The target was a polymerase nucleotidyl transferase domain-containing protein from Thermoprotei, possibly a single domain of it: MYDRWLEALRELTRWKEAEASRLIEELCRNALVVVLFGSRARGDFTPLSDWDLLAVIERGEYRLEQRRIGQVVWLPLDKLEEVLERSMVILDAVVDGRPLCGDFEVFARIKAEVEEYIKRRGLVRTRHGWVAAP

The starting design was a 93-residue minibinder: SKFSASELRKKIKEGTKAVEEAEEKGEEEIAVALLLIIPELSKERGDPKKAQKVEERVEKKVKSGKVSKKEADGYRKAFSNNEDLFYDFLSMV

Backbone model:
């Protein structure tokens, strides 16, 4: 009984890793750059933690896509400034992010733009999100 | 539901026993992971009282330092936004 439950947790962990590898390969074929973010990028994760992936595209719609093993955040470069004003997800993703494949210079440019936005708006990271400094 | 009420009741009973064995073995992270699956099963059956007791047990382990808050939160979220994955996991047990 215990052994079956333990084996199921381990099997789920292996399955998540295999599915993440397939998803990352798919994204790497279709995006300008793919960036890992969230707990796995920070190093503070469990075996069952979500895989949080940022897929940067030239044009398209900003959207969050739920996948079986986590989420994909689709970021169109042509809407970056607009997205920065509406979403703290991109701030977290870029600050924590580690690029996995694609054009790492694209990610470096995004990171510089996000960091400039944070400075310009006087944003400070708290445990509850990004807030304007007093 | 993808499982009958009888099937869910059996899985809750088995999962509860698996938690107890994990605790006896000192496997506290595994015990918390399994405990947090039980509330998802109870939501399927509409048994919020059992889910509440499980959550209280997890919080006690966090406050005593047996597991970290980040570990508990991570397992709490493992299935919350992924119904297909949750049912895949239930099929394994």
């Amino acid at each position: 009984m215990y052994d079956r439950w333990l084996e199921a947790l381990r099997e789920l962990t292996r399955w998540k890793e295999a599915e993440a590898s397939r998803l990352i390969e798919e994204l790497c074929r279709n995006a300008l750059v793919v960036v890992l973010f969230g707990s796995r990028a920070r190093g503070d994760f469990t075996p069952l933690s979500d895989w949080d992936l940022l897929a940067v595209i030239e044009r398209g719609e900003y959207r969050l896509e739920q996948r079986r093993i986590g989420q994909v955040v689709w970021l169109p470069l042509d809407k970056l400034e607009e997205v920065l004003e509406r979403s703290m997800v991109i701030l977290d993703a870029v600050v924590d992010g580690r690029p996995l494949c694609g054009d790492f210079e694209v990610f470096a440019r995004i990171k510089a733009e996000v960091e400039e936005y944070i400075k310009r708006r006087g944003l400070v990271r708290t445990r509850h999100g990004w807030v304007a400094a007093p | 539901s993808k499982f009958s009420a009888s099937e869910l009741r059996k899985k809750i009973k088995e999962g509860t026993k698996a938690v107890e064995e994990a605790e006896e073995k000192g496997e506290e992270e595994i015990a918390v992971a399994l405990l947090l699956i039980i509330p998802e099963l109870s939501k399927e059956r509409g048994d919020p009282k059992k889910a509440q007791k499980v959550e209280e047990r997890v919080e006690k382990k966090v406050k005593s330092g047996k597991v970290s808050k980040k570990e508990a939160d991570g397992y709490r979220k493992a299935f919350s936004n992924n119904e297909d994955l949750f049912y895949d996991f239930l099929s394994m047990v």

The site centred on the target's N-terminal helix, where Tyr2, Trp5, Leu6, Ala8, Leu9, Leu12 and Trp15 offered a largely hydrophobic surface to binder helices 1, 2 and 5. Binder helix 4 lay against a target loop carrying Asp44, Thr46 and Leu48. The target's Arg4, Asp44 and Arg68 formed salt bridges with the binder.

All structures and binding changes described here were computed, and none was measured in the lab. Every mutation was in the binder, and each variant was compared with its parent, the best design at that point.

## Variant 1: A18F

Ala18, in binder helix 1, sat against the target's Tyr2 and Trp5. A18F was expected to lower affinity, and the parent was kept. No reliable bound structure emerged, but a phenyl ring may have been too bulky for a space where a methyl group met two aromatic side chains.

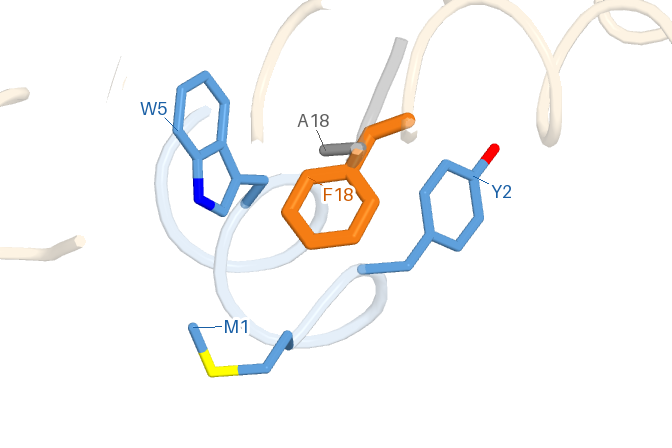
A18F is shown with the old side chain in gray, the new one in orange, and target Met1, Tyr2 and Trp5 in blue. Throughout, dashed lines are the polar contacts of just the one model drawn; only those that persist from model to model count as bonds in the text.

## Variant 2: L34K+N81E+L85V

Binder Leu34 touched target Trp5 and Leu9, binder Leu85 touched target Leu12 and Trp15, and binder Asn81 had no consistent partner. The combination greatly impaired predicted binding and was dropped. It could not be placed with confidence. Burying a lysine in a hydrophobic patch was a plausible cost, though no mutation was tested alone.

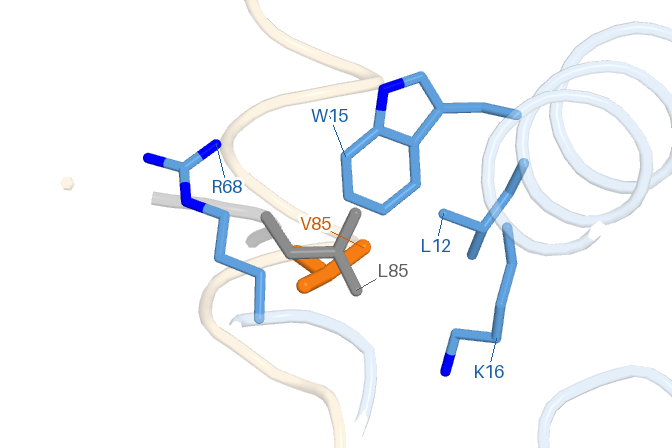
L85V is shown near target Leu12, Trp15, Lys16 and Arg68.

## Variant 3: D88S

Asp88, in binder helix 5, formed a salt bridge with target Arg68. In predicted binding, D88S against the parent was roughly a tie, so the parent stayed. Serine lost the bridge and only grazed target Leu12. The ion pair probably added little, as is common when water competes for both charges.

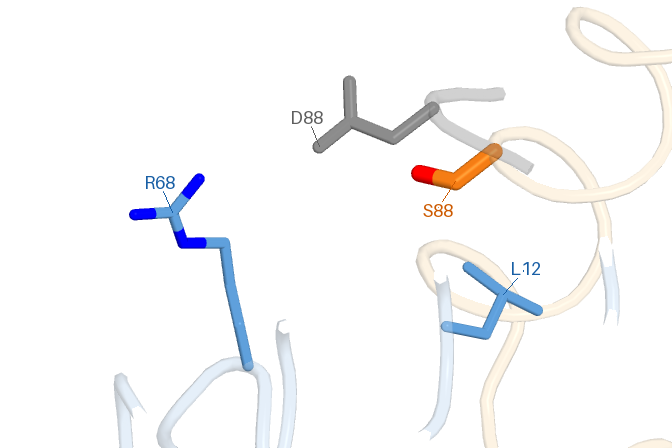
D88S is shown with target Leu12 and Arg68.

## Variant 4: M92I

Binder Met92 rested on target Ala8 and Glu11. Taken on its own, M92I appeared neutral for computed binding and was not adopted. Isoleucine kept both contacts and made a backbone hydrogen bond to target Arg4, while binder Asn82 stopped packing against target Arg68. Either hydrophobic side chain seemed able to cover this spot.

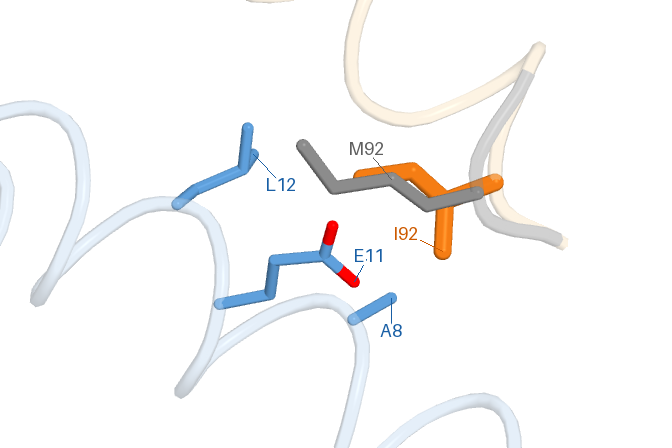
M92I is shown beside target Ala8, Glu11 and Leu12.

## Variant 5: D88A

D88A removed the binder carboxylate that paired with target Arg68. Carrying it, the binder formed a modelled interaction that about matched the parent's, and Asp88 was retained. Alanine made no lasting target contact. Together with the serine result, this suggested that the salt bridge was dispensable in this parent.

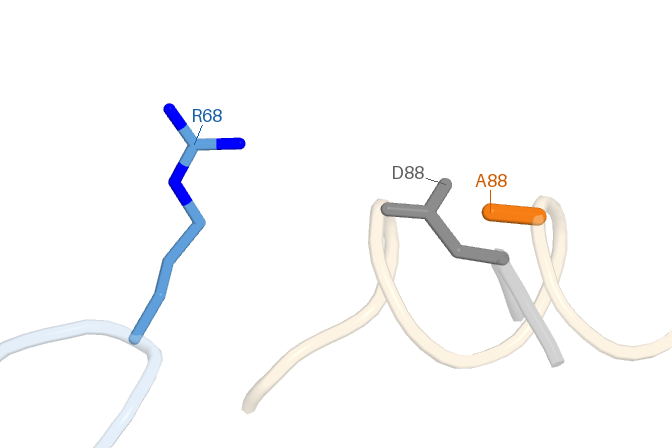
D88A is shown with target Arg68.

## Variant 6: E21Q

Glu21, in binder helix 1, lay against target Tyr2. By prediction, E21Q probably left binding about as tight as before, and the parent stood. Glutamine kept the packing and hydrogen-bonded to the backbone of that tyrosine. Binder Phe79 and Asn82 lost their packing with target Leu12 and Arg68 respectively, which may have offset any gain.

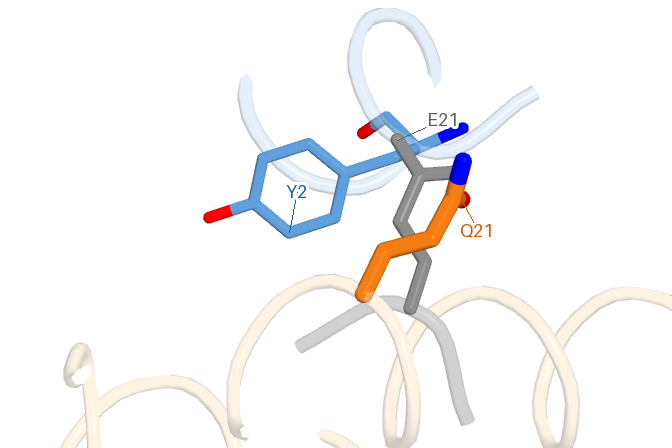
E21Q is shown next to target Tyr2.

## Variant 7: E21W

E21W put an indole in place of the same glutamate beside target Tyr2. It was expected to lower affinity sharply and was discarded. With no dependable model of the complex, the cause was uncertain. Since glutamine was tolerated, bulk and rigidity were likelier explanations than the loss of charge.

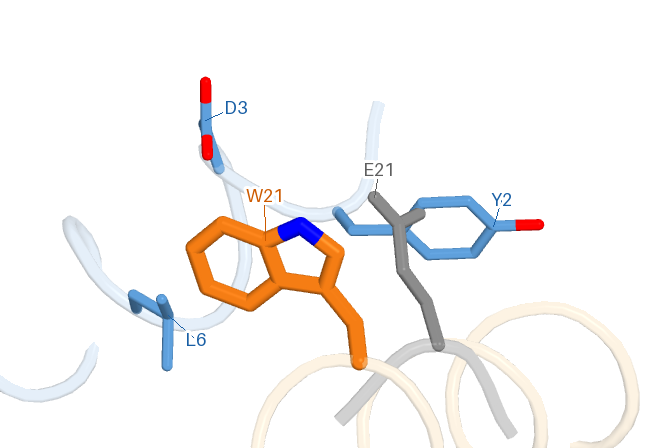
E21W is shown with target Tyr2, Asp3 and Leu6.

## Variant 8: E21F+F89I+V93W

Binder Glu21 touched target Tyr2, while binder Phe89 spanned target Trp5, Ala8, Leu9 and Leu12. The binder's terminal Val93 met target Trp5 and hydrogen-bonded through its backbone to target Arg4. This set severely impaired predicted binding and was not kept. Its binding geometry was unresolved. Crowding at binder positions 21 and 93, or reduced coverage at 89, could each have contributed.

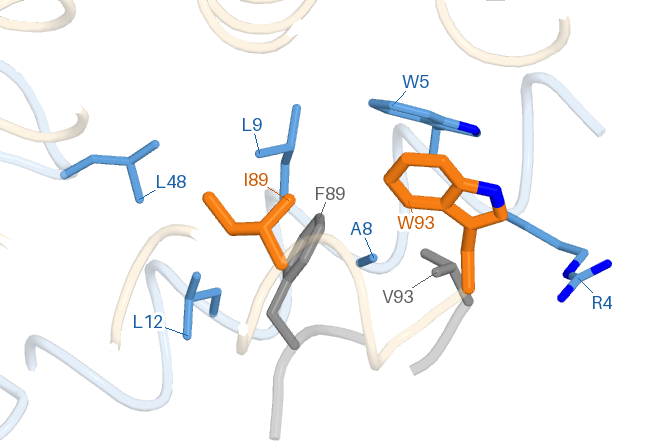
F89I and V93W are shown with target Arg4, Trp5, Ala8, Leu9, Leu12 and Leu48.

## Variant 9: G15I

Gly15, in binder helix 1, scarcely reached target Trp5. Comparing G15I with the parent gave the predicted advantage to the variant, which became the new parent. Ile15 packed against that tryptophan, which also gained a hydrogen bond with binder Glu14 and contact with binder Ile37. Isoleucine probably filled a gap beside the indole, and replacing glycine may also have steadied the helix.

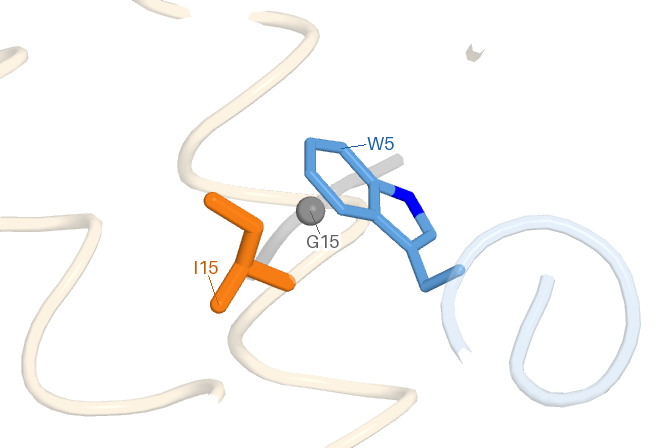
G15I is shown beside target Trp5.

## Variant 10: Y75Q

Tyr75, in binder helix 4, covered Thr46 and Leu48 of the target loop. On its own, Y75Q appeared to disfavor modelled binding, so tyrosine stayed. Glutamine only brushed those residues, and binder Asn82 lost its hydrogen bond to the backbone of target Arg68. A flexible polar chain seemed a poor substitute for the ring's broad surface.

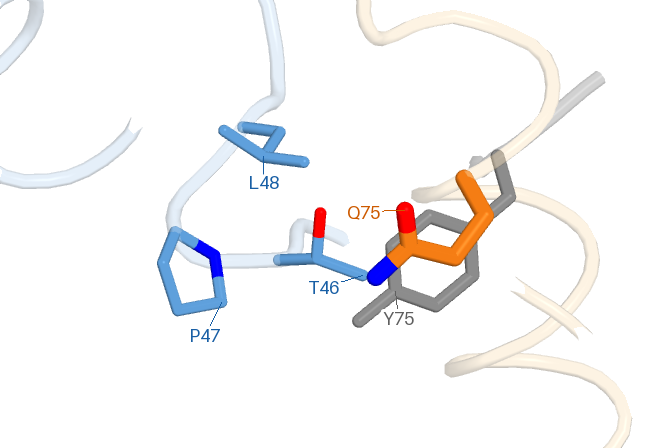
Y75Q is shown with target Thr46, Pro47 and Leu48.

## Variant 11: A18I+A22I+Y75K

Binder Ala18 and Ala22 both touched target Tyr2, with Ala18 also meeting target Trp5, and binder Tyr75 lay on the target loop. With these mutations, the predicted interaction was far weaker than that of the parent, which was retained. No trustworthy arrangement was found. The result echoed the earlier losses at positions 18 and 75, but left the role of A22I unknown.

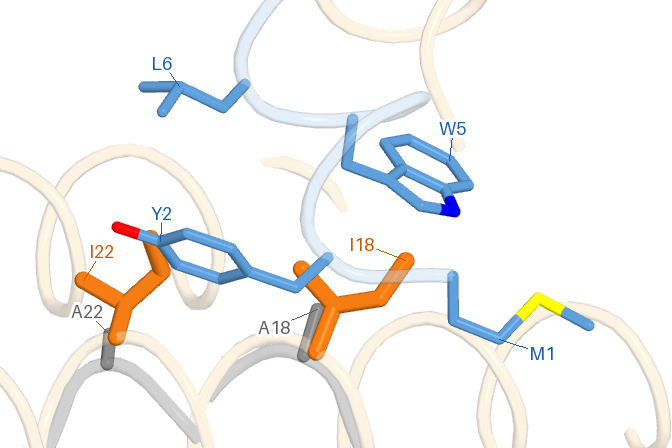
A18I and A22I are overlaid on the parent's pose, near target Met1, Tyr2, Trp5 and Leu6.

## Variant 12: I15Y+F89L+V93E

Binder Ile15, Phe89 and Val93 all touched target Trp5, and Phe89 extended along the target helix to Leu12. The three mutations probably left the binder holding much less tightly, according to the prediction, and were dropped. New contacts could not be assigned. Changing size or charge at three neighbours of one tryptophan may have disrupted the fit around it.

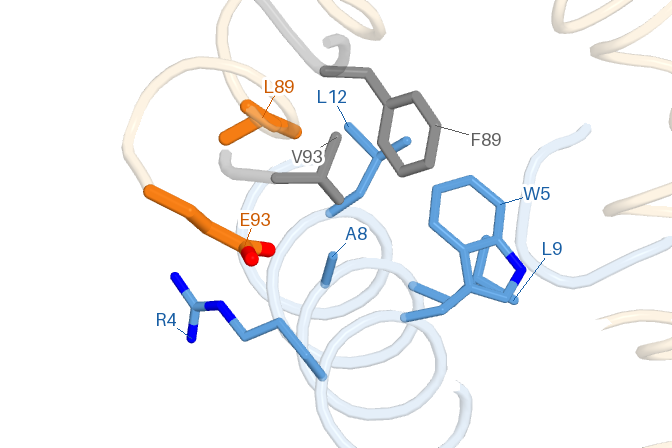
F89L and V93E are shown with target Arg4, Trp5, Ala8, Leu9 and Leu12.

## Variant 13: Y75V

Y75V replaced the binder ring over target Thr46 and Leu48 with a short, branched side chain. It was expected to reduce affinity greatly, and the parent stayed. Valine kept only the Leu48 contact, and binder Phe79 left target Leu12, although binder Glu71 and Leu90 picked up target Thr46 and Trp5 respectively. As with glutamine, the missing feature seemed to be the ring's breadth, which hydrophobicity alone did not replace.

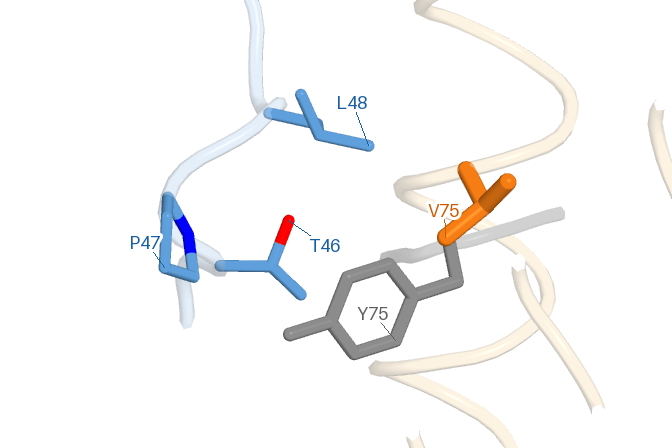
Y75V is shown beside target Thr46, Pro47 and Leu48.

## Variant 14: L34F

Leu34, in binder helix 2, contacted target Trp5 and Leu9. L34F improved predicted binding and was carried forward alongside G15I. Phenylalanine kept both contacts and also reached target Tyr2 and Leu6, probably filling this hydrophobic patch more completely. Elsewhere, binder Asp84 gained contact with target Arg68, while binder Ala18 and Ile37 eased away from target Tyr2 and Trp5 respectively.

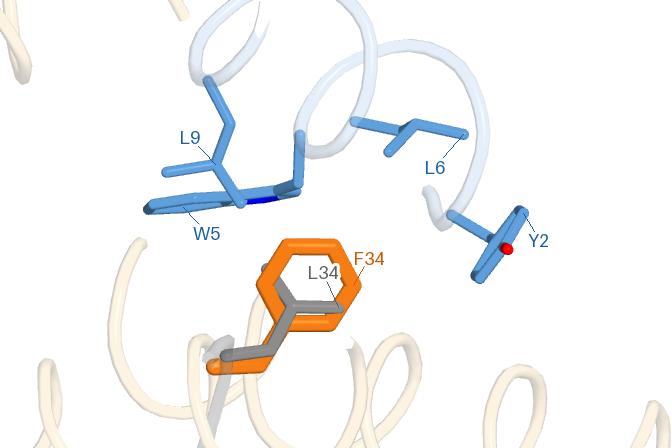
L34F is shown with target Tyr2, Trp5, Leu6 and Leu9.

## Variant 15: I37P+K70A+G74E

Binder Ile37 lightly touched target Trp5 and Leu9, binder Lys70 formed a salt bridge with target Asp44, and binder Gly74 grazed target Thr46. In computed binding, the advantage went to the parent by a wide margin, and it was kept. The variant had no convincing placement. Proline may have distorted helix 2, and the lost ion pair may have mattered, but the effects were not separated.

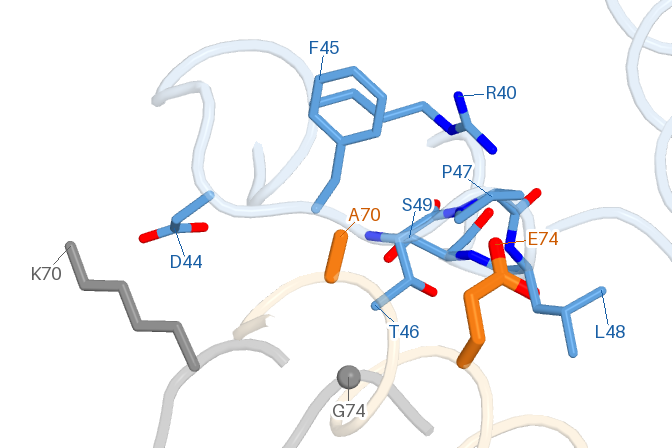
G74E and K70A are overlaid on the parent's pose, near target Arg40 and the loop from Asp44 to Ser49.

## Variant 16: P39V

Pro39, in binder helix 2, had no regular contact with the target. Taken alone, P39V appeared to disfavor predicted binding and was not adopted. Valine made no regular contact either. Binder Phe79 switched from target Leu12 to Leu48, binder Ala18 regained target Tyr2, and binder Asp84 lost target Arg68. Direct contacts did not explain the result, though these shifts hinted at altered helix packing.

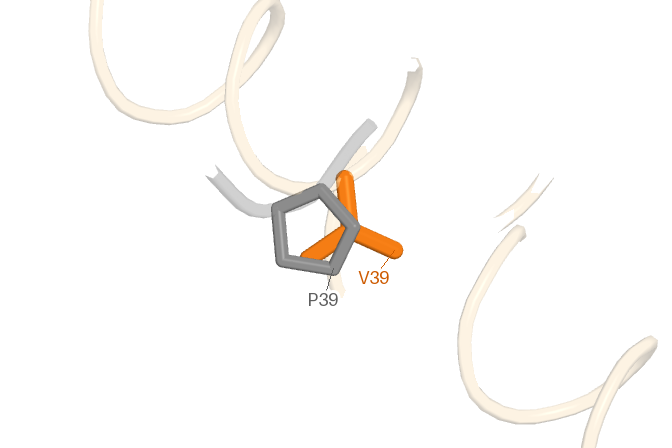
P39V is shown with no target residue near enough to draw.

## Variant 17: E71A+G74E+D84E

Binder Glu71 and Gly74 each just reached target Thr46, and binder Asp84 rested against target Arg68. Carrying all three mutations, the binder formed a stronger modelled interaction and became the parent. Glu74 hydrogen-bonded to target Ser39 and Ser49 and packed against target Ser39 and Thr46. Binder Glu84 formed a salt bridge with target Arg68, while binder Ala71 remained marginal. Glutamate's reach plausibly helped at both 74 and 84, but no single mutation could be credited.

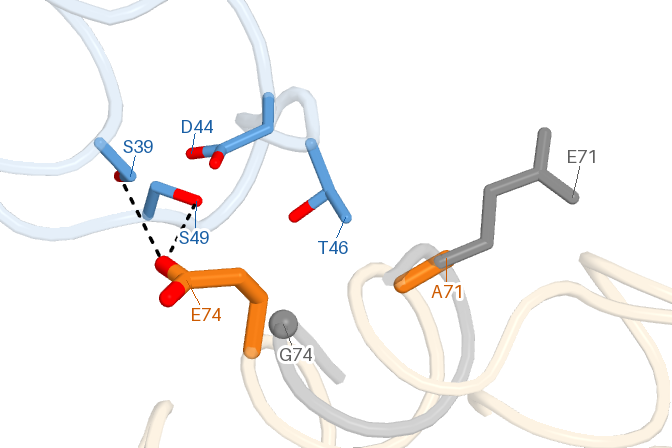
G74E and E71A are shown with target Ser39, Asp44, Thr46 and Ser49.

## Variant 18: I15G

I15G restored the original glycine where binder Ile15 packed against target Trp5. In the prediction, it probably left the binder holding less tightly, so isoleucine stayed. Glycine hardly met the tryptophan, binder Lys11 and Glu14 stopped packing against it, and binder Phe34 lost target Leu9. New contacts from binder Lys17, Ile37 and Phe79 apparently did not compensate. This supported a space-filling role for Ile15 even after the later changes.

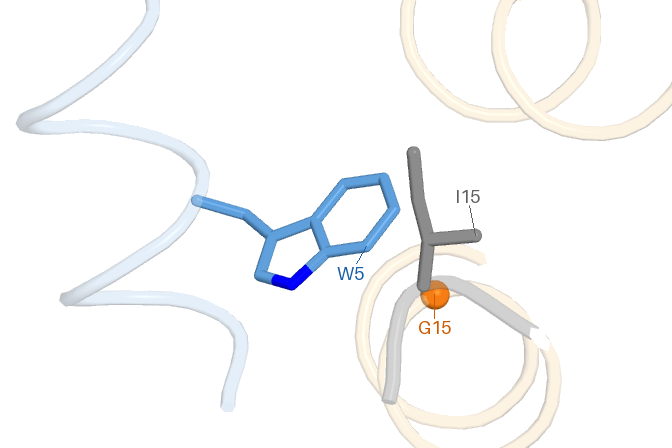
I15G is shown next to target Trp5.

## The resulting design and the target's preferences

The best design was variant 17, carrying G15I+L34F+E71A+G74E+D84E: SKFSASELRKKIKEITKAVEEAEEKGEEEIAVAFLLIIPELSKERGDPKKAQKVEERVEKKVKSGKVSKKAADEYRKAFSNNEELFYDFLSMV

Its predicted binding was far better than that of the starting design, and its interface was modelled with confidence.

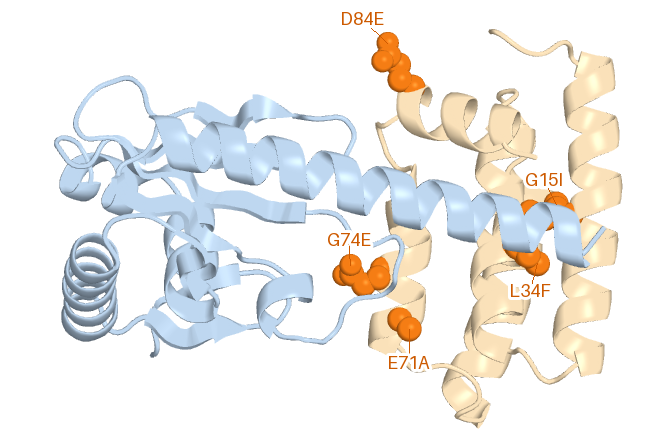
The final complex is shown with the target in pale blue, the binder in pale orange, and side chains that differ from the start as orange spheres.

The predictions favored close hydrophobic packing around target Trp5 and its helix. Isoleucine at binder position 15 and phenylalanine at 34 each helped as single mutations. Binder Leu85, Phe89 and Val93 also lined this surface, though they were changed only in combinations. At the target's Thr46 and Leu48, the broad ring of binder Tyr75 was preferred to both glutamine and valine.

Among polar contacts, the predictions favored a set containing binder Glu74, facing target Ser39 and Ser49, and binder Glu84, facing target Arg68, together with Ala71. Binder Glu14 and Lys70 kept their salt bridges to target Arg4 and Asp44. There was latitude for serine or alanine at binder position 88, isoleucine at 92 and glutamine at 21.

The predictions argued against large aromatic side chains at binder positions 18 and 21 near target Tyr2, glycine at 15, loss of the ring at 75, and valine in place of Pro39. More tentatively, because the evidence came from combined mutations, they disfavored charged side chains at 34 or 93, a smaller residue at 89, and proline at 37.